Editing a nanobody against the sulfur carrier protein ThiS

The target, ThiS from Pseudomonadota: MTTSQQAIRVSLNGEAIETEAPTLQALLLARGYELKGAFACAINKAFVPRPQWPERTLQSGDRIDIVTPITGG

The starting nanobody: QVQLQESGGGLVQPGSSLRLSCAASGFTSGPYIEHWVRQAPGKGPEWVSSIDGKDGTPNYATSVKGRFSISRDNPSKTLYLQMNSLRPEDSAVYYCAAFRITGEPGSHPVIAYRGQGTQVTVSS

This is the structural model for those sequences.
């Protein structure tokens, strides 16, 4: 039985989006991120460690930042 | 500004060990998390390991769990990656990356940095 939530409104890297993803991991997959990628995630100015990605429930108004390390030139 | 410099890479045989170091300077206070990331030719960057600045909790990619160990010496701000039982598929340029939450208004609240990398080649 799939537990997906109704569409909610969150901020992703400063952009307002709607998503039905129930968790941070589901959002990452829906947005095309590879889970083994080199980025980090923060929600509401707190880092979310990778083991928590499958369990971190998204809520309306969450401010999500997904950041890849700066590459030289 | 934050600067990161990796060292300790080399050419080794399968089954060997290496210890990578990442010297950091220019850090300000605030929450942070640090990664080791690697990139093999023709592939995208891959997360290897993380250490949380808040409580020092380490995490590892499944491909390296049990073989690699991340640690940090807080006084020297040096991040380490102990790599044991190296395999040819571990060959890559290894980067340290630091992610920091800033308090600056109106801009991206998370800033990320990485160094130039150090080459690890595991060849039979």
């Amino acid at each position: 039985m799939t537990t997906s939530q109704q569409a909610i409104r969150v901020s992703l890297n400063g952009e307002a989006i709607e998503t039905e993803a129930p968790t941070l991991q589901a959002l990452l997959l829906a947005r095309g991120y590879e889970l083994k990628g080199a980025f980090a995630c923060a929600i509401n100015k707190a880092f979310v460690p990778r083991p928590q990605w499958p369990e971190r429930t998204l809520q309306s108004g969450d401010r999500i930042d997904i950041v890849t390390p700066i590459t030289g030139g | 500004q934050v600067q990161l410099q990796e060292s300790g890479g080399g050419l080794v045989q399968p089954g060997s060990s290496l210890r990578l170091s990442c010297a950091a300077s220019g850090f300000t206070s605030g929450p942070y998390i640090e990664h080791w990331v690697r990139q093999a030719p023709g592939k995208g960057p891959e997360w290897v390991s993380s250490i949380d600045g808040k409580d020092g909790t380490p995490n590892y990619a499944t491909s390296v769990k049990g073989r690699f160990s991340i640690s940090r010496d807080n006084p020297s701000k040096t991040l380490y990656l102990q790599m044991n039982s190296l395999r040819p598929e571990d060959s890559a340029v290894y980067y340290c990356a630091a992610f920091r939450i800033t308090g600056e208004p109106g801009s991206h609240p998370v800033i990320a940095y990485r160094g130039q990398g150090t080459q690890v080649t595991v060849s039979s």

The site on ThiS has a nonpolar patch formed by A40, F47, V67 and P69, bordered by the charged K45, R50, R63 and D65. The nanobody meets it with its binding loops, chiefly CDR3, and part of its framework. Numbering runs sequentially along each chain, with no antibody scheme. The structures and all effects on binding are computed, not measured. Each mutant is made from, and compared with, the incumbent, the best binder design so far.

Problem 1. Binder V110, in CDR3, rests against target F47, D65 and V67. How does V110->Q fare?

Solution. It underperforms badly in silico. Glutamine keeps target D65 and V67 but loses F47, and new contacts elsewhere in CDR3 do not compensate. A longer, polar side chain probably suits this largely nonpolar spot poorly.

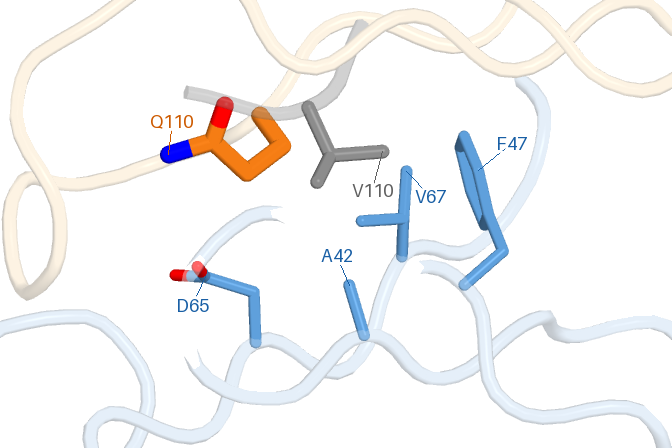
V110->Q beside target A42, F47, D65 and V67, with the old side chain gray, the new one orange and target residues blue. Only one of the repeated predictions is pictured each time, with dashes for its possible hydrogen bonds; the discussion ignores those that don't recur across predictions.

Problem 2. In CDR1, binder I33 touches target F47. What follows from I33->E?

Solution. A predicted gain, and this mutant becomes the incumbent. Glutamate still touches target F47, so the contacts do not explain the improvement.

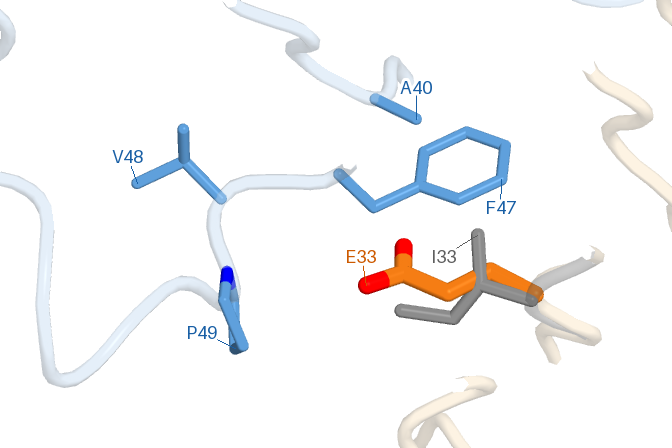
I33->E with target A40, F47, V48 and P49.

Problem 3. In CDR3, binder F99 lies against target F39, A40, F47, V67 and P69, while binder H108 grazes target D65. What does F99->M/H108->Q do?

Solution. The predicted loss is large. Methionine misses target F39 and V67, glutamine finds no lasting partner, and binder H35 leaves target A40. The broad aromatic ring may be needed to cover the patch, though the edits are not separated.

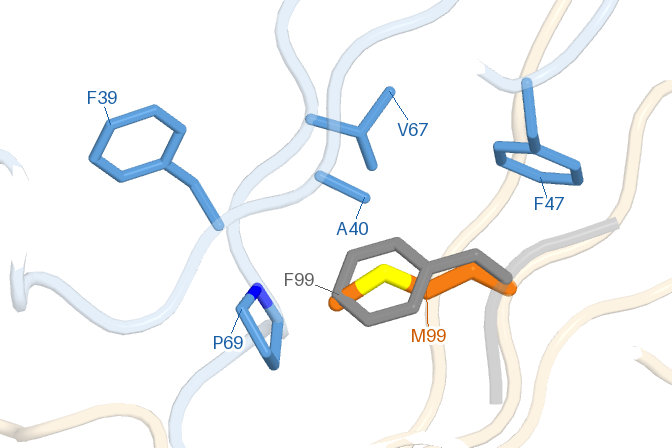
F99->M among target F39, A40, F47, V67 and P69.

Problem 4. Binder V110 contacts target F47, D65 and V67. How does V110->F compare?

Solution. It underperforms in silico. Phenylalanine keeps those partners and adds target A42, but binder I101 loses target A46. The ring probably offers suitable chemistry with too much bulk.

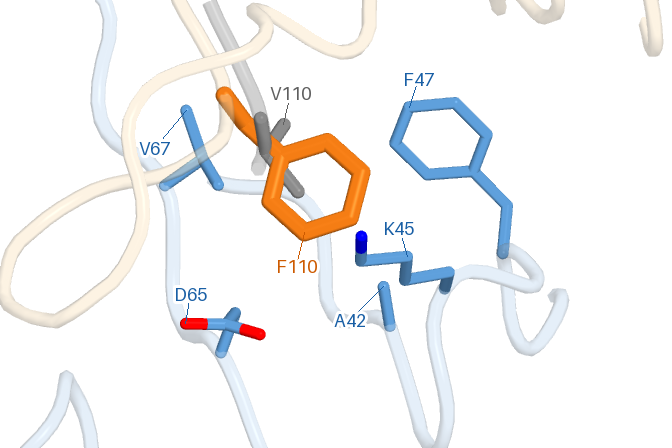
V110->F with target A42, F47, D65 and V67.

Problem 5. Binder P109, in CDR3, sits against target D65. What comes of P109->R?

Solution. The prediction is about level, so the incumbent stays. Arginine forms no stable contact, even with the acidic target D65. Binder H108 gains a hydrogen bond to that aspartate and touches target K45 and R63, perhaps offsetting the lost proline contact.

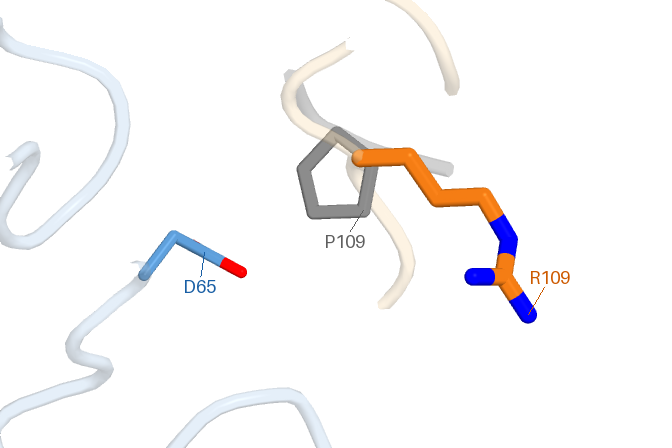
P109->R near target D65.

Problem 6. Binder D52, in CDR2, has no regular partner, and binder R100, in CDR3, only brushes target F47. What about D52->Y/R100->W?

Solution. It roughly ties in silico and is set aside. Tyrosine meets target P49 and P51 and hydrogen-bonds to the backbone of target R50, while tryptophan remains peripheral. Binder R114 loses target T71. Added contacts need not bring a net benefit.

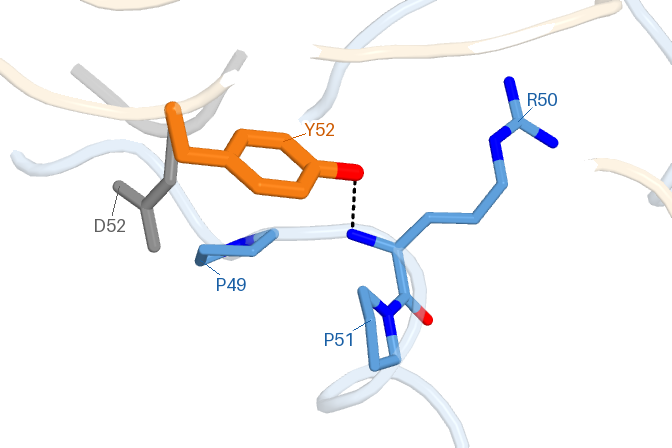
D52->Y with target P49, R50 and P51.

Problem 7. Binder I101, in CDR3, lies along target K45, A46 and F47. What is the effect of I101->Y?

Solution. A predicted loss. Tyrosine trades target A46 for A42 and hydrogen-bonds to the backbone of target K45. Its flat ring may fit this loop less well than branched isoleucine does.

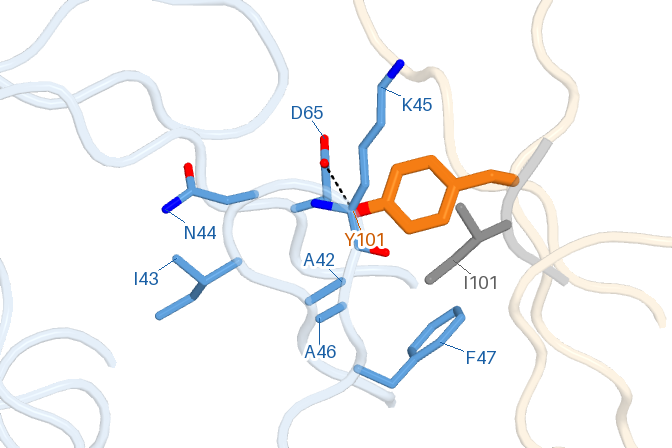
I101->Y beside target A42, K45, A46 and F47.

Problem 8. Binder D52 makes no lasting contact with ThiS. How does D52->N fare?

Solution. Little changes in silico, and the incumbent stands. Asparagine also finds no partner, and binder R114 loses target T71. The charge at binder position 52 seems unimportant.

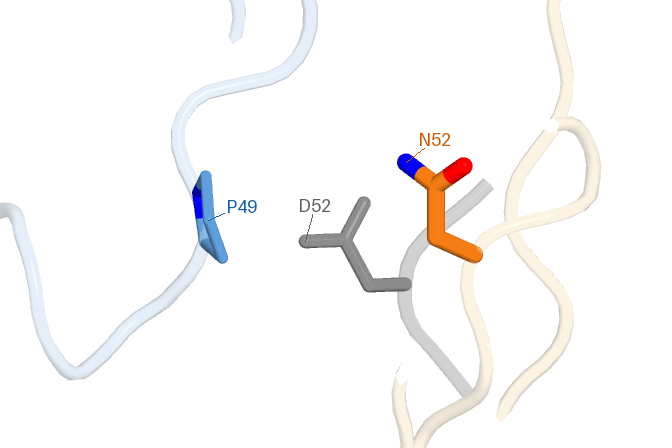
D52->N near target P49.

Problem 9. Binder H35, in CDR1, touches target A40. What does H35->F do?

Solution. The mutant underperforms in silico, although phenylalanine keeps target A40 and adds F39. Histidine's size or polarity may matter, but the contacts give no clear reason.

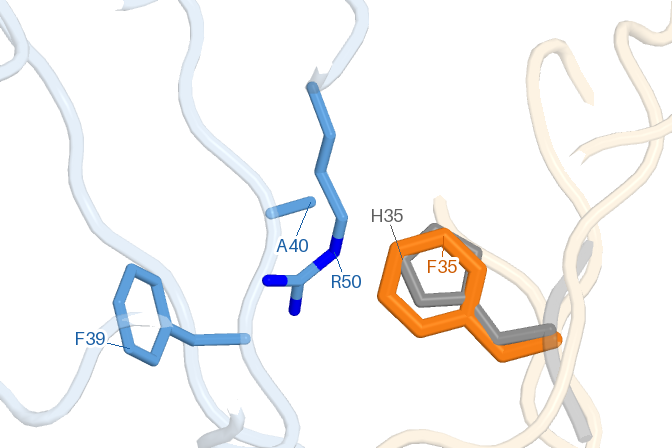
H35->F with target F39, A40 and R50.

Problem 10. Binder E104, in CDR3, has no consistent target partner. What follows from E104->D?

Solution. The result is neutral in silico, and the edit is dropped. The shorter acid is equally unengaged, which probably explains the tie. Binder R114 again loses target T71 at no evident cost.

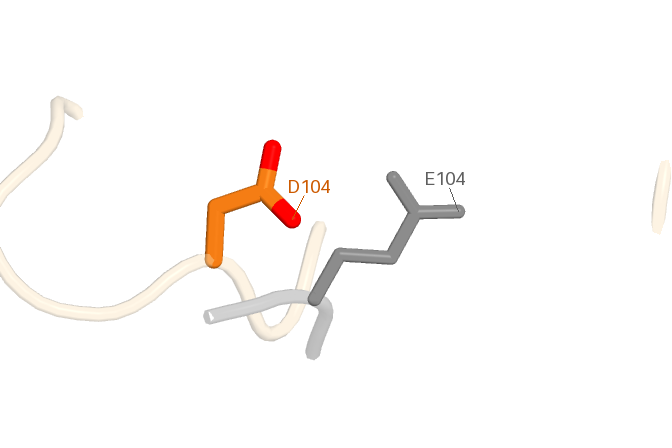
E104->D, with no target residue near enough to draw.

Problem 11. Binder H35 meets target A40, and binder A112, in CDR3, meets target P69. How does H35->N/A112->M compare?

Solution. It brings a predicted loss. Methionine keeps target P69, and its backbone hydrogen-bonds to that of target I70. However, asparagine lets go of target A40, and binder F99 loses target P69. Those losses may outweigh the new bond, with either edit responsible.

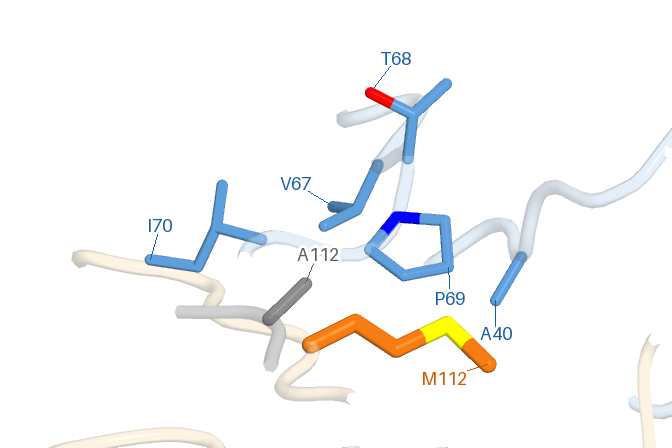
A112->M beside target V67, T68, P69 and I70.

Problem 12. Binder H35 contacts target A40, and binder I101 contacts target K45, A46 and F47. What comes of H35->L/I101->N?

Solution. It underperforms severely in silico. The nanobody cannot be placed reliably on ThiS, so no new contacts can be read. Losing isoleucine's nonpolar surface, histidine's polar ring, or both could be the cause.

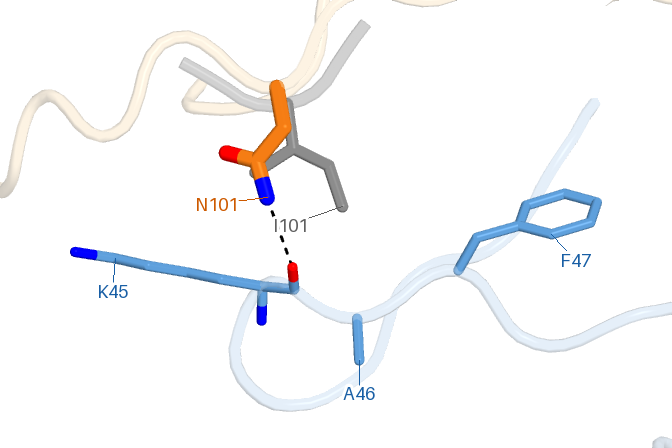
I101->N with target K45, A46 and F47.

Problem 13. Binder P31, in CDR1, skims target F47, and binder P109 rests on target D65. What does P31->E/P109->G do?

Solution. It outperforms the incumbent in silico and replaces it. Glutamate settles against target F47, while glycine only grazes target K45 and D65. The backbones of binder T102 and E104 now hydrogen-bond to target K45, and that of binder G106 to target R63. Replacing rigid proline with glycine may let CDR3 reach these basic residues, but neither edit can be credited alone.

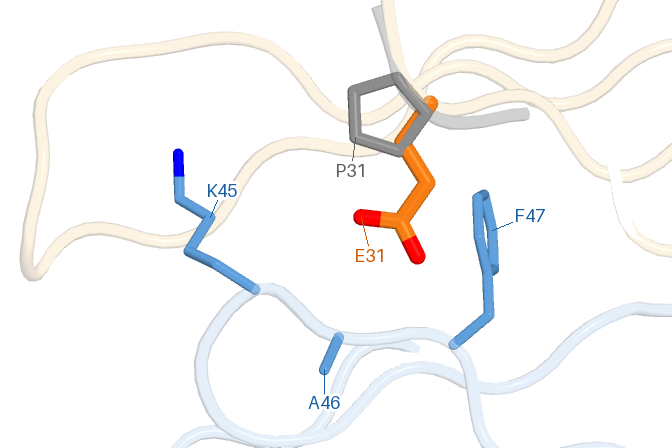
P31->E beside target K45, A46 and F47.

Problem 14. Binder V110 still touches target F47, D65 and V67. What is the effect of V110->G?

Solution. A large predicted loss. Glycine retains only a faint contact with target V67. Binder A97 loses target P69, and binder T102 and E104 lose their bonds to target K45. Removing the side chain probably leaves a gap and loosens the loop.

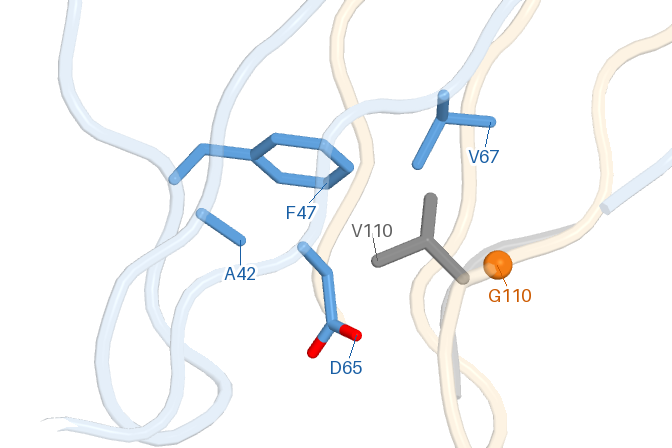
V110->G with target A42, F47, D65 and V67.

Problem 15. The backbone of binder S107, in CDR3, hydrogen-bonds to target K45. How does S107->T fare?

Solution. The two designs are about even in silico, so serine stays. Threonine keeps the backbone bond and adds a side-chain bond to target K45, perhaps redundant for a lysine already well engaged.

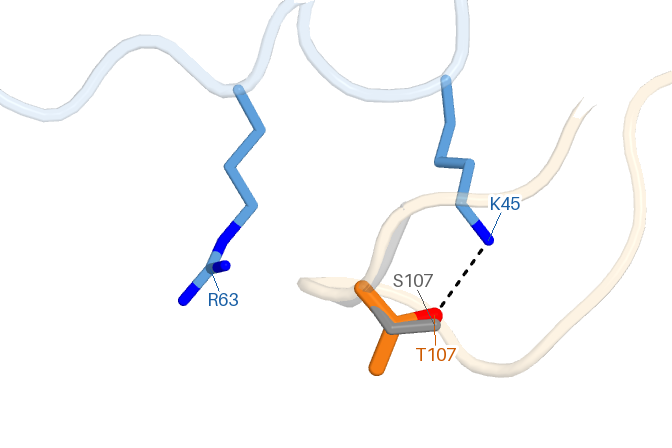
S107->T near target K45 and R63.

Problem 16. Binder I101 lies against target K45, A46 and F47, while binder G109 lightly touches target K45 and D65. What about I101->A/G109->Y?

Solution. This mutant underperforms by a wide margin in silico. Alanine reaches only target F47, and tyrosine holds no contact. Binder E31 leaves target F47, and the bonds from binder T102 and E104 to target K45 disappear. Reduced nonpolar contact, lost glycine flexibility, or both may be responsible.

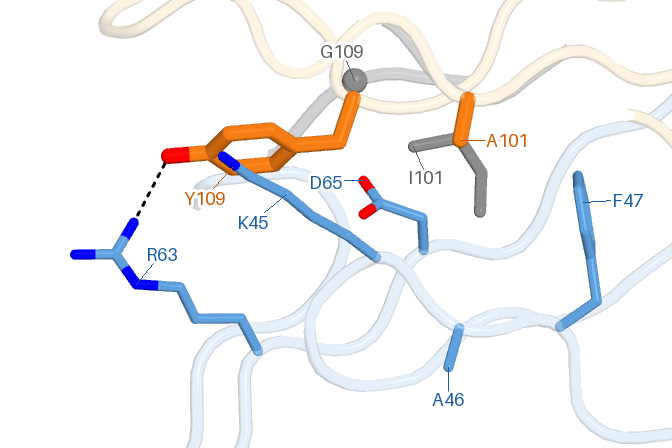
I101->A/G109->Y with target K45, A46, F47, R63 and D65.

Problem 17. Binder E33 contacts target F47, and binder Y113, in CDR3, just reaches target P69. What follows from E33->F/Y113->F?

Solution. The predicted loss is large. Binder F33 keeps target F47, but binder F113 has no stable partner. Despite new contacts elsewhere, binder E31 loses target F47, and binder T102 and E104 lose their bonds to target K45. A ring at binder position 33 may crowd its neighbours, though the second edit could contribute.

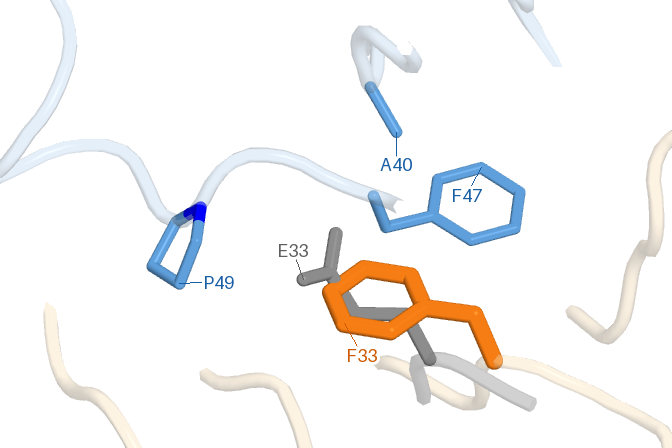
E33->F beside target A40, F47 and P49.

The best design overall is mutant 13, which carries P31->E/I33->E/P109->G: QVQLQESGGGLVQPGSSLRLSCAASGFTSGEYEEHWVRQAPGKGPEWVSSIDGKDGTPNYATSVKGRFSISRDNPSKTLYLQMNSLRPEDSAVYYCAAFRITGEPGSHGVIAYRGQGTQVTVSS

It outperforms the start in silico, and its interface is predicted with moderate confidence.

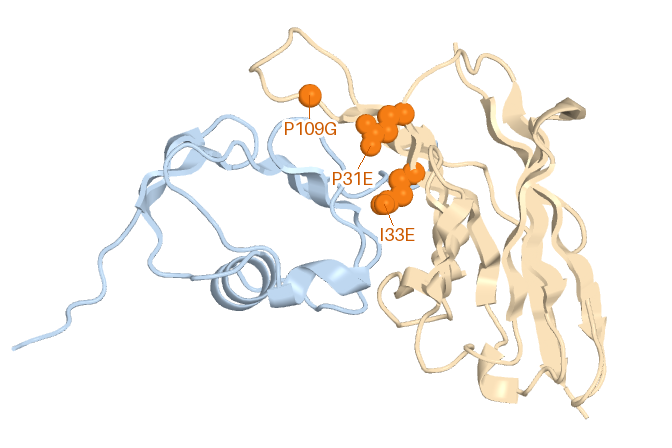
The final complex, with ThiS pale blue, the nanobody pale orange and side chains that differ from the start as orange spheres.

The predictions favor a binder that covers the nonpolar patch of ThiS with closely fitted CDR3 side chains. The clearest case is compact, hydrophobic V110, against target F47, D65 and V67: polar, bulky and absent side chains all bring predicted losses. Branched binder I101 is favored along target K45 to F47, and binder H35 beside target A40. Aromatic binder F99 spans the patch, though its only replacement comes in a paired edit.

Around that core, the predictions favor glutamate at binder position 33 and, as a pair, glutamate at 31 with glycine at 109. That pair comes with CDR3 backbone hydrogen bonds to target K45 and R63. They argue against resizing the core side chains or making the nonpolar ones polar, and show no clear reward for extra contacts at binder positions 52 and 107.